Designing a minibinder against a Bdellovibrio RelE/ParE family toxin

A phenylalanine on one of the target's helices lies in the middle of this site, with side chains from both binder helices gathered around its ring. The target is a type II toxin-antitoxin system toxin of the RelE/ParE family from Bdellovibrio, possibly just one domain of it, and the minibinder has 73 residues. Every structure and every change in binding described here is computed, not measured.

Target sequence: MIVNLQSLQIVQMDSFKKELLAFPNSTKEDLFSLIVEFLSGRRLPPTDLKIIRLNKNTRIVEFKVKDNHGNWRAISTVFQGKYLVFVYAFHKKSQKLLQKDKELIISRIARINL

Starting binder sequence: DEEEKEEERLERVKAFKKLAKALIKFAESFPSSSSDSDKEDDERLLERVFKIILKFIAVMKREALEAREVRRQ

Computed backbone of the complex, before any changes:
């Protein structure tokens, strides 16, 4: 991987912060553990993290938490090789990332202002 | 050479400090409550998150020491 994960700065969009409020505290703790593991450079299994290419110029890092409250997702992207920007948090109701979710993510990434 | 190795060590220390600071800043958004009972639950969440950060710091320090030992062998 050409990006040094340990040097990334973490940024949360305001919309992500509001959405994260809906996560149970135990889910927030589990998510935090995954973020720590990712930024430390350790590999995570596909059940915890996926890297998804949405289009030619856009990749996202999808953090996945499954617990007794459900299936939770935190969507992020590496911006300018310097920032890990969290753009969307949600309680996943389906097996696949829906088209409307992809469009929302792309729209939010386009509005990153750093 | 020794100067290059010291510069690499200093850069790892800088990256480590930056990462720990970023993790703390990220965790600052976790409290969500305005009620007294929810505040206690949020405080317990922050304590658990802080313990995760401390464990991460300890692991990173141990791995740095082990990497130096391997290189000397």
């Amino acid at each position: 991987m050409i990006v040094n994960l340990q040097s990334l700065q973490i940024v949360q969009m305001d919309s992500f912060k509001k959405e994260l409020l809906a996560f149970p505290n135990s889910t927030k703790e589990d998510l935090f553990s995954l973020i720590v593991e990712f930024l430390s450079g350790r590999r995570l299994p596909p059940t915890d993290l996926k890297i998804i290419r949405l289009n030619k110029n856009t990749r996202i890092v999808e953090f996945k938490v499954k617990d007794n409250h459900g299936n939770w997702r935190a969507i992020s992207t590496v911006f300018q090789g310097k920032y890990l920007v969290f753009v969307y948090a949600f309680h996943k109701k389906s097996q696949k990332l829906l088209q409307k979710d992809k469009e929302l993510i792309i729209s939010r990434i386009a509005r990153i202002n750093l | 050479d020794e100067e290059e190795k010291e510069e690499e060590r200093l850069e790892r220390v800088k990256a480590f400090k930056k990462l720990a600071k970023a993790l703390i800043k990220f965790a600052e958004s976790f409290p969500s409550s305005s009620s007294d009972s929810d505040k206690e639950d949020d405080e317990r969440l922050l304590e658990r998150v802080f313990k995760i950060i401390l464990k991460f710091i300890a692991v990173m320090k141990r791995e740095a020491l082990e990497a130096r030992e391997v290189r000397r062998q």

That phenylalanine is the target's Phe32. Along with Leu20, Ile35, Val36 and Leu39, it forms a hydrophobic surface, bordered by a strand carrying Ile10 and Gln12 and by the charged Lys28 and Glu29. Each design is made from, and compared with, the best one so far, called the reference, which is initially the starting binder. All substitutions are in the binder.

If I introduce F26S, does predicted binding go down? Yes, it drops sharply. Phe26, on the binder's first helix, rests against the target's Ile10, Gln12, Phe16, Phe32, Ile35 and Phe86, and its backbone hydrogen-bonds to Gln12. With serine, the binder cannot be placed reliably. A small polar side chain probably leaves this largely hydrophobic pocket unfilled, and the starting binder remains the reference.

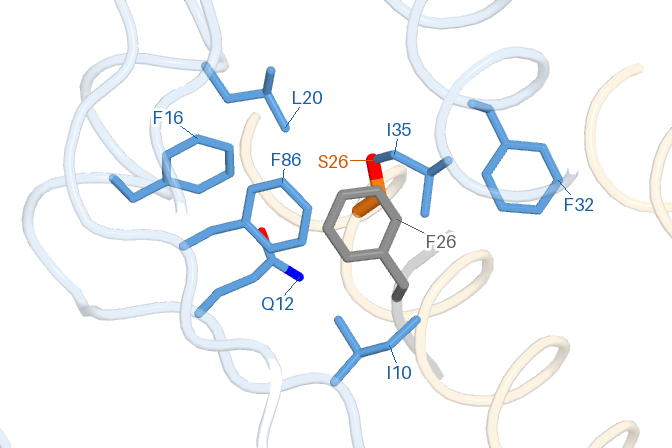
F26S laid onto the reference pose near the target's Ile10, Phe32 and Ile35, with the old side chain gray, the new one orange and target residues blue. Each close-up shows one of several predicted models, with close polar atoms joined by dashes; the description keeps to bonds found in a majority of the models.

After L19Y, is the binder expected to bind more or less avidly? Much less avidly, it seems. Leu19, earlier in the first helix, sits against the target's Gln6 and Leu39. The tyrosine design has no dependable bound position, so its contacts are unknown, but a longer, rigid ring with a hydroxyl may fit poorly where leucine nestles. Leu19 stays.

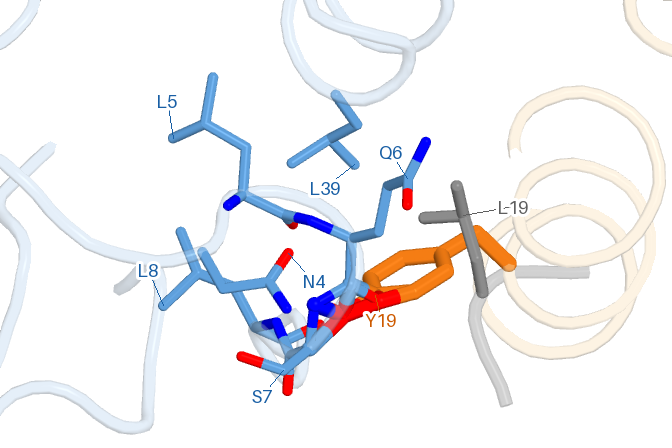
L19Y beside the target's Gln6, Leu8 and Leu39.

Do K18S, S29D and D41E together leave the predicted affinity intact? No, it falls steeply, and the binder's placement becomes uncertain. In the reference, the binder's Lys18 only grazes the target's Gln9 and its Asp41 only grazes Asn25, whereas Ser29 hydrogen-bonds to the target's Gln12. That makes S29D the natural suspect, though this design cannot separate the three. None is kept.

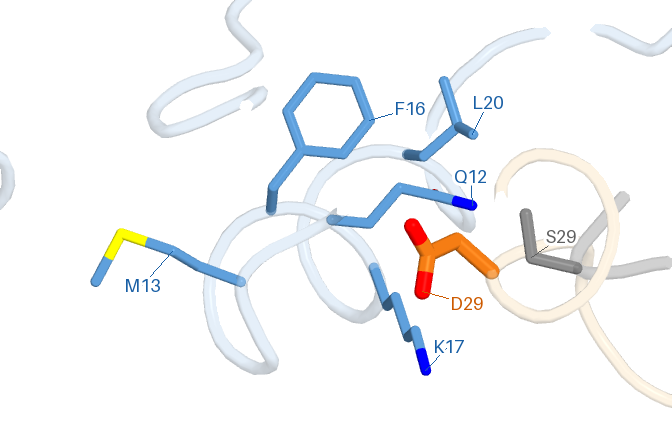
S29D laid onto the reference pose near the target's Gln12, Phe16 and Lys17.

What verdict would you give K14E with S29N for binding the target? Strongly unfavourable; predicted binding goes far down, with no convincing complex. The binder's Lys14 has no lasting contact with the target, so attention again falls on Ser29. Asparagine can form hydrogen bonds, but its larger amide may not meet the target's Gln12 as a short hydroxyl does. The charge reversal at position 14 could also contribute, and both substitutions are discarded.

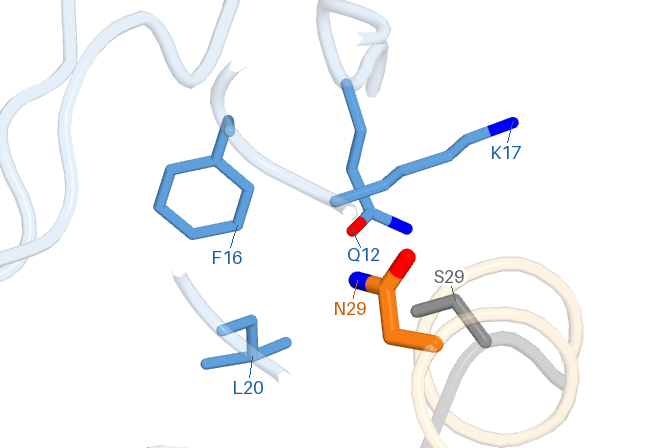
S29N laid onto the reference pose near the target's Gln12, Phe16 and Leu20.

Does S29M weaken the modelled interaction? Yes, severely, and no trustworthy pose emerges. Here the change near the end of the binder's first helix stands alone. Methionine is much longer than serine and has no hydroxyl to offer the target's Gln12, so the loss may reflect crowding, the missing hydrogen bond or both. Ser29 stays.

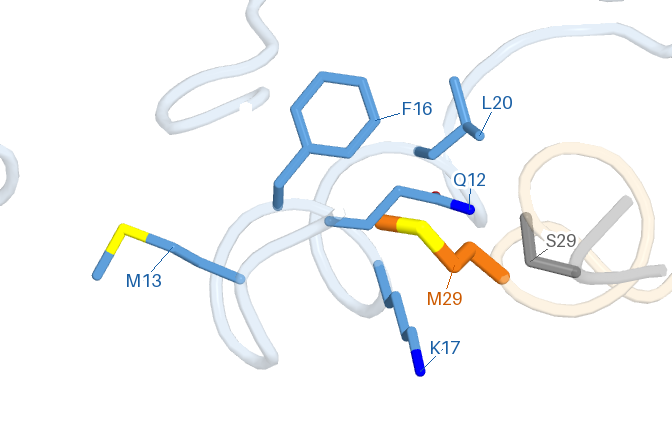
S29M laid onto the reference pose near the target's Gln12, Met13 and Phe16.

If I introduce A22Q, does predicted binding go down? No, it goes up. Ala22, on the binder's first helix, simply rests on the target's Ile10. Glutamine keeps that contact, extends it to Gln9 and hydrogen-bonds to the target's backbone at Leu8 and Ile10. An exposed strand edge offers unpaired backbone groups, and an amide that can both donate and accept hydrogen bonds suits it well, which probably explains the gain. This design becomes the reference.

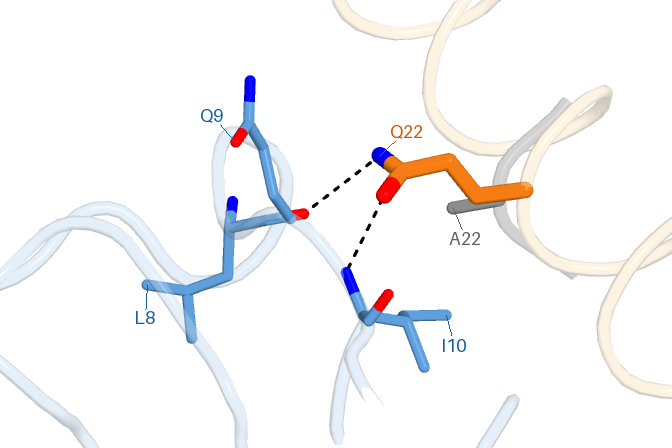
A22Q beside the target's Leu8, Gln9 and Ile10.

After A15E and V49M, is the binder expected to bind more or less avidly? More avidly, it seems. The binder's Ala15 brushes the target's Gln6, and Glu15 brushes Asn4 as well. On the second helix, Met49 lies against the target's Phe32, as valine does. Meanwhile the binder's Gln22, Leu23 and Phe26 lose their packing with Ile10, Phe32 and Phe16, respectively. Flexible methionine may fit the ring better, but the contacts do not clearly explain the gain, and neither substitution can claim it alone. Both enter the new reference.

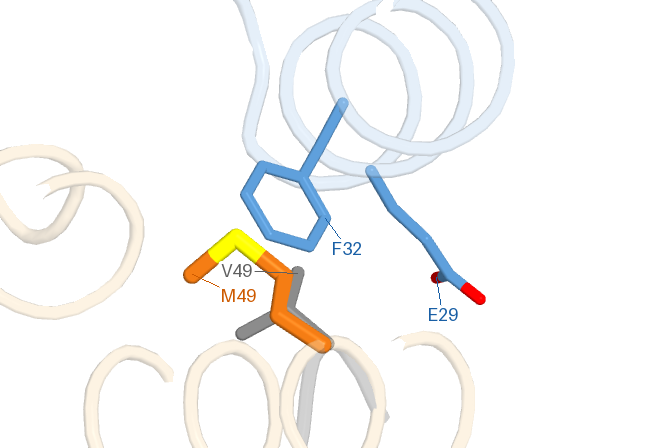
V49M beside the target's Glu29 and Phe32.

Do Q22Y, L23Y and S29T leave the predicted affinity intact? No, it drops heavily, and the binder has no reliable position. Tyrosine at 22 removes the amide that bonds to the target's backbone, tyrosine at 23 puts a large ring where leucine meets the target's Val36, and threonine adds a branch to the serine that bonds to Gln12. Any of these could be responsible, and the reference stands.

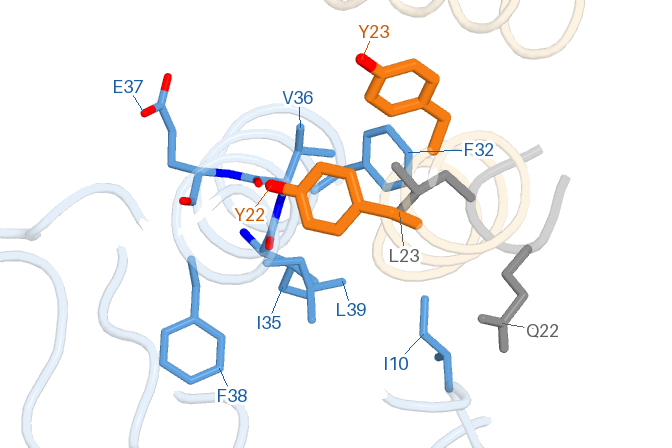
Q22Y and L23Y laid onto the reference pose near the target's Ile10, Phe32, Val36 and Leu39.

What verdict would you give S29P, F30Y and R48E? Very unfavourable; predicted binding plunges, leaving no credible pose. Proline removes the serine hydroxyl and tends to distort a helix. The binder's Phe30 lies among the target's Leu20, Lys28 and Phe32, where an added hydroxyl may be awkward. The binder's Arg48 forms a salt bridge with the target's Glu29, and glutamate would set like charges together. The blame cannot be divided, and all three are dropped.

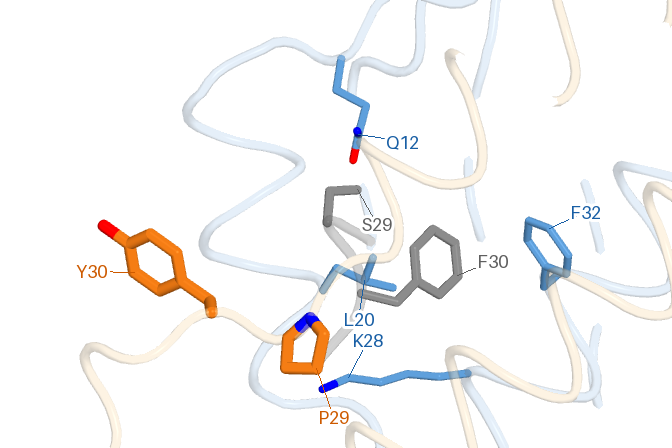
F30Y and S29P laid onto the reference pose near the target's Gln12, Leu20, Lys28 and Phe32.

Does R68A weaken the modelled interaction? No, it is essentially unaffected. Position 68 lies toward the end of the binder's second helix, and neither arginine nor alanine makes sustained contact with the target, so there is little to gain or lose. The reference keeps Arg68.

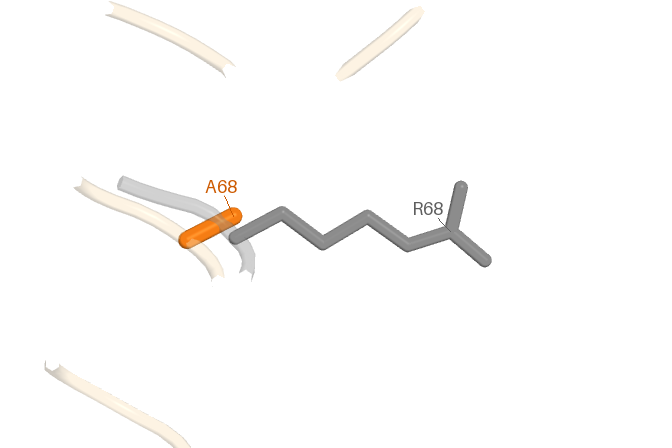
R68A, with no target residue close enough to be drawn.

If I introduce A27Y, F30Q and D42N, does predicted binding go down? Yes, a long way, and the complex is no longer modelled with confidence. The binder's Ala27 sits directly against the target's Phe32, where tyrosine may lack room. Glutamine at 30 replaces a ring in mostly hydrophobic surroundings, and asparagine alters the binder's Asp42, which hydrogen-bonds to the target's Asn25. The first two look more disruptive, but that is an inference. The reference is unchanged.

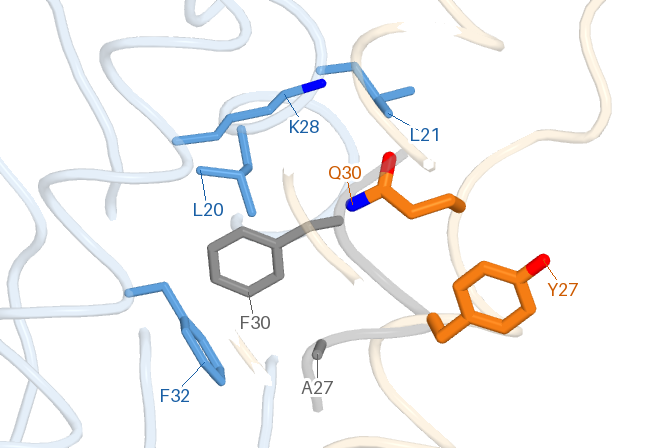
F30Q and A27Y laid onto the reference pose near the target's Leu20, Lys28 and Phe32.

After I53V, is the binder expected to bind more or less avidly? Apparently neither; binding looks unchanged. On the binder's second helix, isoleucine and valine both reach the target's Phe32, so the extra carbon seems dispensable. With nothing gained, Ile53 stays.

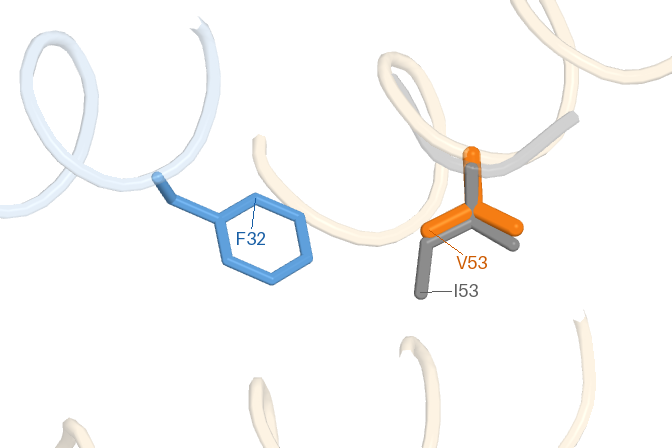
I53V beside the target's Phe32.

Does R48K leave the predicted affinity intact? Yes, it is about the same. Like arginine, lysine lies along the target's Glu29 and forms a salt bridge with it. A long, positively charged side chain seems sufficient here, and the reference retains Arg48.

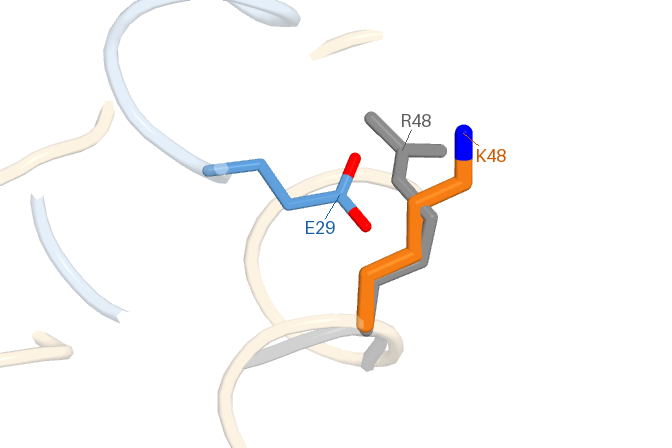
R48K beside the target's Glu29.

What verdict would you give S29D combined with R48K? Strongly unfavourable; predicted binding goes far down. The binder's Lys48 keeps the salt bridge to the target's Glu29, and its Phe30 gains contact with Leu31, but Asp29 only skims the Gln12 to which serine hydrogen-bonds. Since R48K alone is neutral, the aspartate is very probably the cause. The pair is not kept.

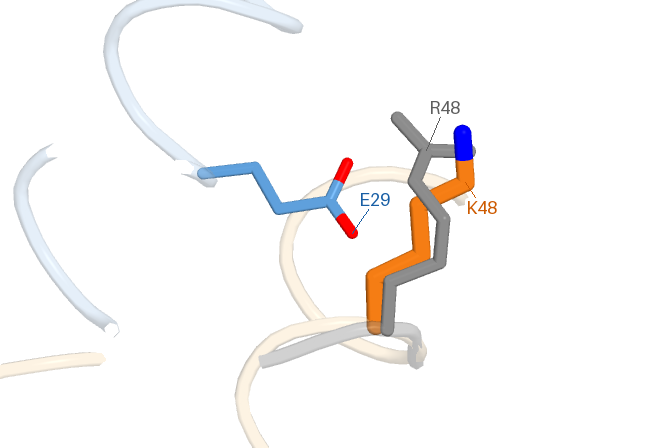
The R48K substitution of this design beside the target's Glu29.

Do E15K, F30L and M49F weaken the modelled interaction? Yes, greatly. The binder's Lys15 is as peripheral as the glutamate it replaces. Leu30 still meets the target's Leu20 and Phe32, but lacks Phe30's packing and backbone hydrogen bond with Lys28. Phe49 spreads from the target's Phe32 onto Lys28 and Glu29, and the binder's Leu23 regains Phe32. However, the binder's Asp42 loses its bond to Asn25, and its Ile52 leaves Ser33 and Val36. A smaller residue at 30 and a bulkier one at 49 may shift the second helix, though neither is tested alone. The reference stands.

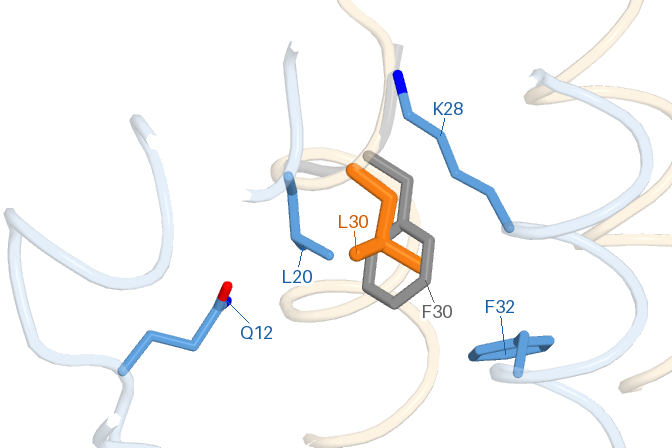
F30L beside the target's Leu20, Lys28 and Phe32.

If I introduce F26L, D42N and A64V, does predicted binding go down? No, it rises. The binder's Leu26 keeps the phenylalanine's contacts with the target's Ile10, Gln12, Phe32 and Ile35, giving up Phe86, while the binder's Phe30 now reaches Leu31. Asn42 merely brushes the target's Asn25, so the aspartate's hydrogen bond appears dispensable, and position 64 stays clear of the target. Leucine may fill the pocket where serine cannot, while letting its neighbours settle closer, but the credit belongs to the three substitutions jointly. This design becomes the reference.

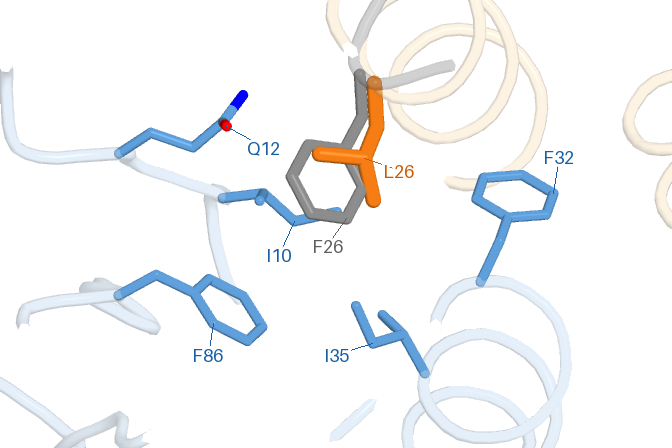
F26L beside the target's Ile10, Gln12, Phe32, Ile35 and Phe86.

After F30W, is the binder expected to bind more or less avidly? Neither, apparently; binding holds steady. Tryptophan preserves the phenylalanine's contacts with the target's Leu20, Lys28, Leu31 and Phe32, adds a hydrogen bond to Gln12 and reaches Ile35. The binder's Leu26 loses Ile35 at the same time, so the larger ring may be partly taking over its neighbour's work. Phe30 stays.

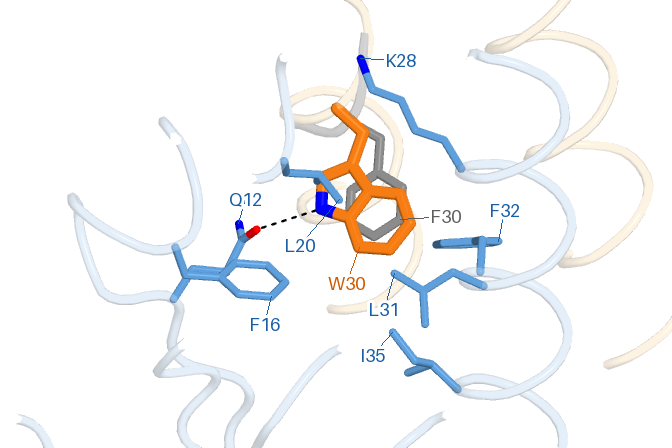
F30W beside the target's Gln12, Leu20, Leu31, Phe32 and Ile35.

Do V13L, F30W and A67E leave the predicted affinity intact? Yes, it hardly moves. The binder's positions 13 and 67 have no persistent target contact before or after. Trp30 again bonds to the target's Gln12 and takes over Ile35 from Leu26. The result matches F30W alone, and the reference is unchanged.

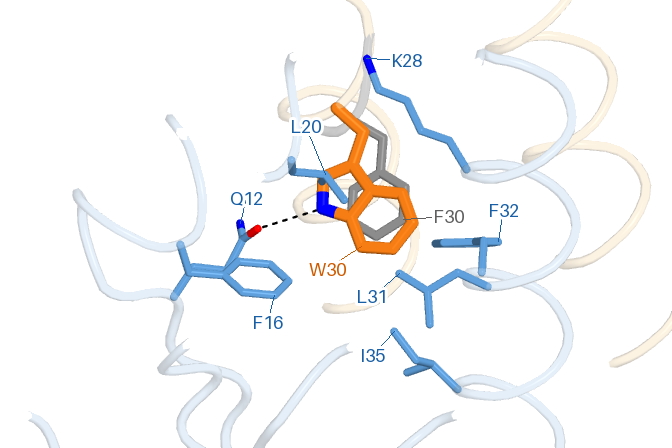
The F30W substitution of this design beside the target's Gln12, Lys28, Phe32 and Ile35.

What verdict would you give S29D with F30W? Very unfavourable; predicted binding falls sharply. The binder's Asp29 bonds to the target's Gln12 only through its backbone, and Trp30 lies against Gln12 but hydrogen-bonds to the backbone of Lys28. The binder's Pro31 gains contact with Lys17, Leu20 and Leu21, while its Leu19 loses Gln6 and its Leu26 loses Gln12, suggesting a shifted first helix. Because F30W alone is neutral, replacing serine is again the likely cause. The pair is discarded.

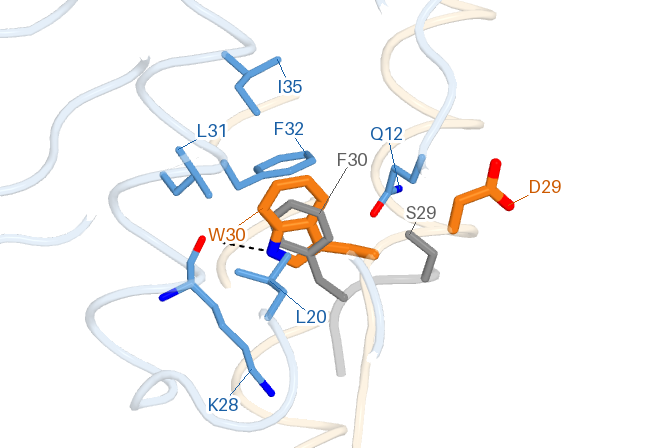
F30W and S29D beside the target's Gln12, Leu20, Lys28 and Phe32.

The best design overall is therefore the reference carrying A15E, A22Q, F26L, D42N, V49M and A64V. It is predicted to bind far better than the starting binder, with a confidently modelled interface.

Final binder sequence: DEEEKEEERLERVKEFKKLAKQLIKLAESFPSSSSDSDKEDNERLLERMFKIILKFIAVMKREVLEAREVRRQ

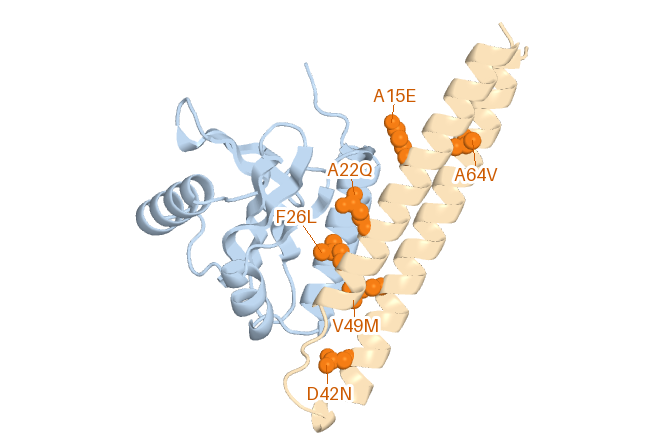
The whole final complex, with the target pale blue, the binder pale orange and the side chains that differ from the start as orange spheres.

What does this target want from a binder? The predictions favor hydrophobic cover over the target's Phe32, supplied by the binder's Leu26, Ala27, Phe30, Met49, Ile52 and Ile53. Position 26 suits leucine or phenylalanine, position 30 phenylalanine or tryptophan, and position 53 isoleucine or valine. The binder's Leu19, Leu23 and Phe56 extend that cover toward the target's Val36 and Leu39, while its Leu45 lies against Asn25, Lys28 and Glu29.

Around this core, the predictions favor well-placed polar groups on the binder: glutamine at 22 for the target's strand backbone, serine at 29 for Gln12, and arginine or lysine at 48 for Glu29. They argue against serine at 26, tyrosine at 19 and replacing Ser29, since every design that does so fares far worse. Tyrosine at 22, 23, 27 or 30, glutamine or leucine at 30, glutamate at 48 and phenylalanine at 49 are also suspect, though each appears only alongside other substitutions. Changes at the binder's positions 13, 67 and 68, away from the target, make little predicted difference.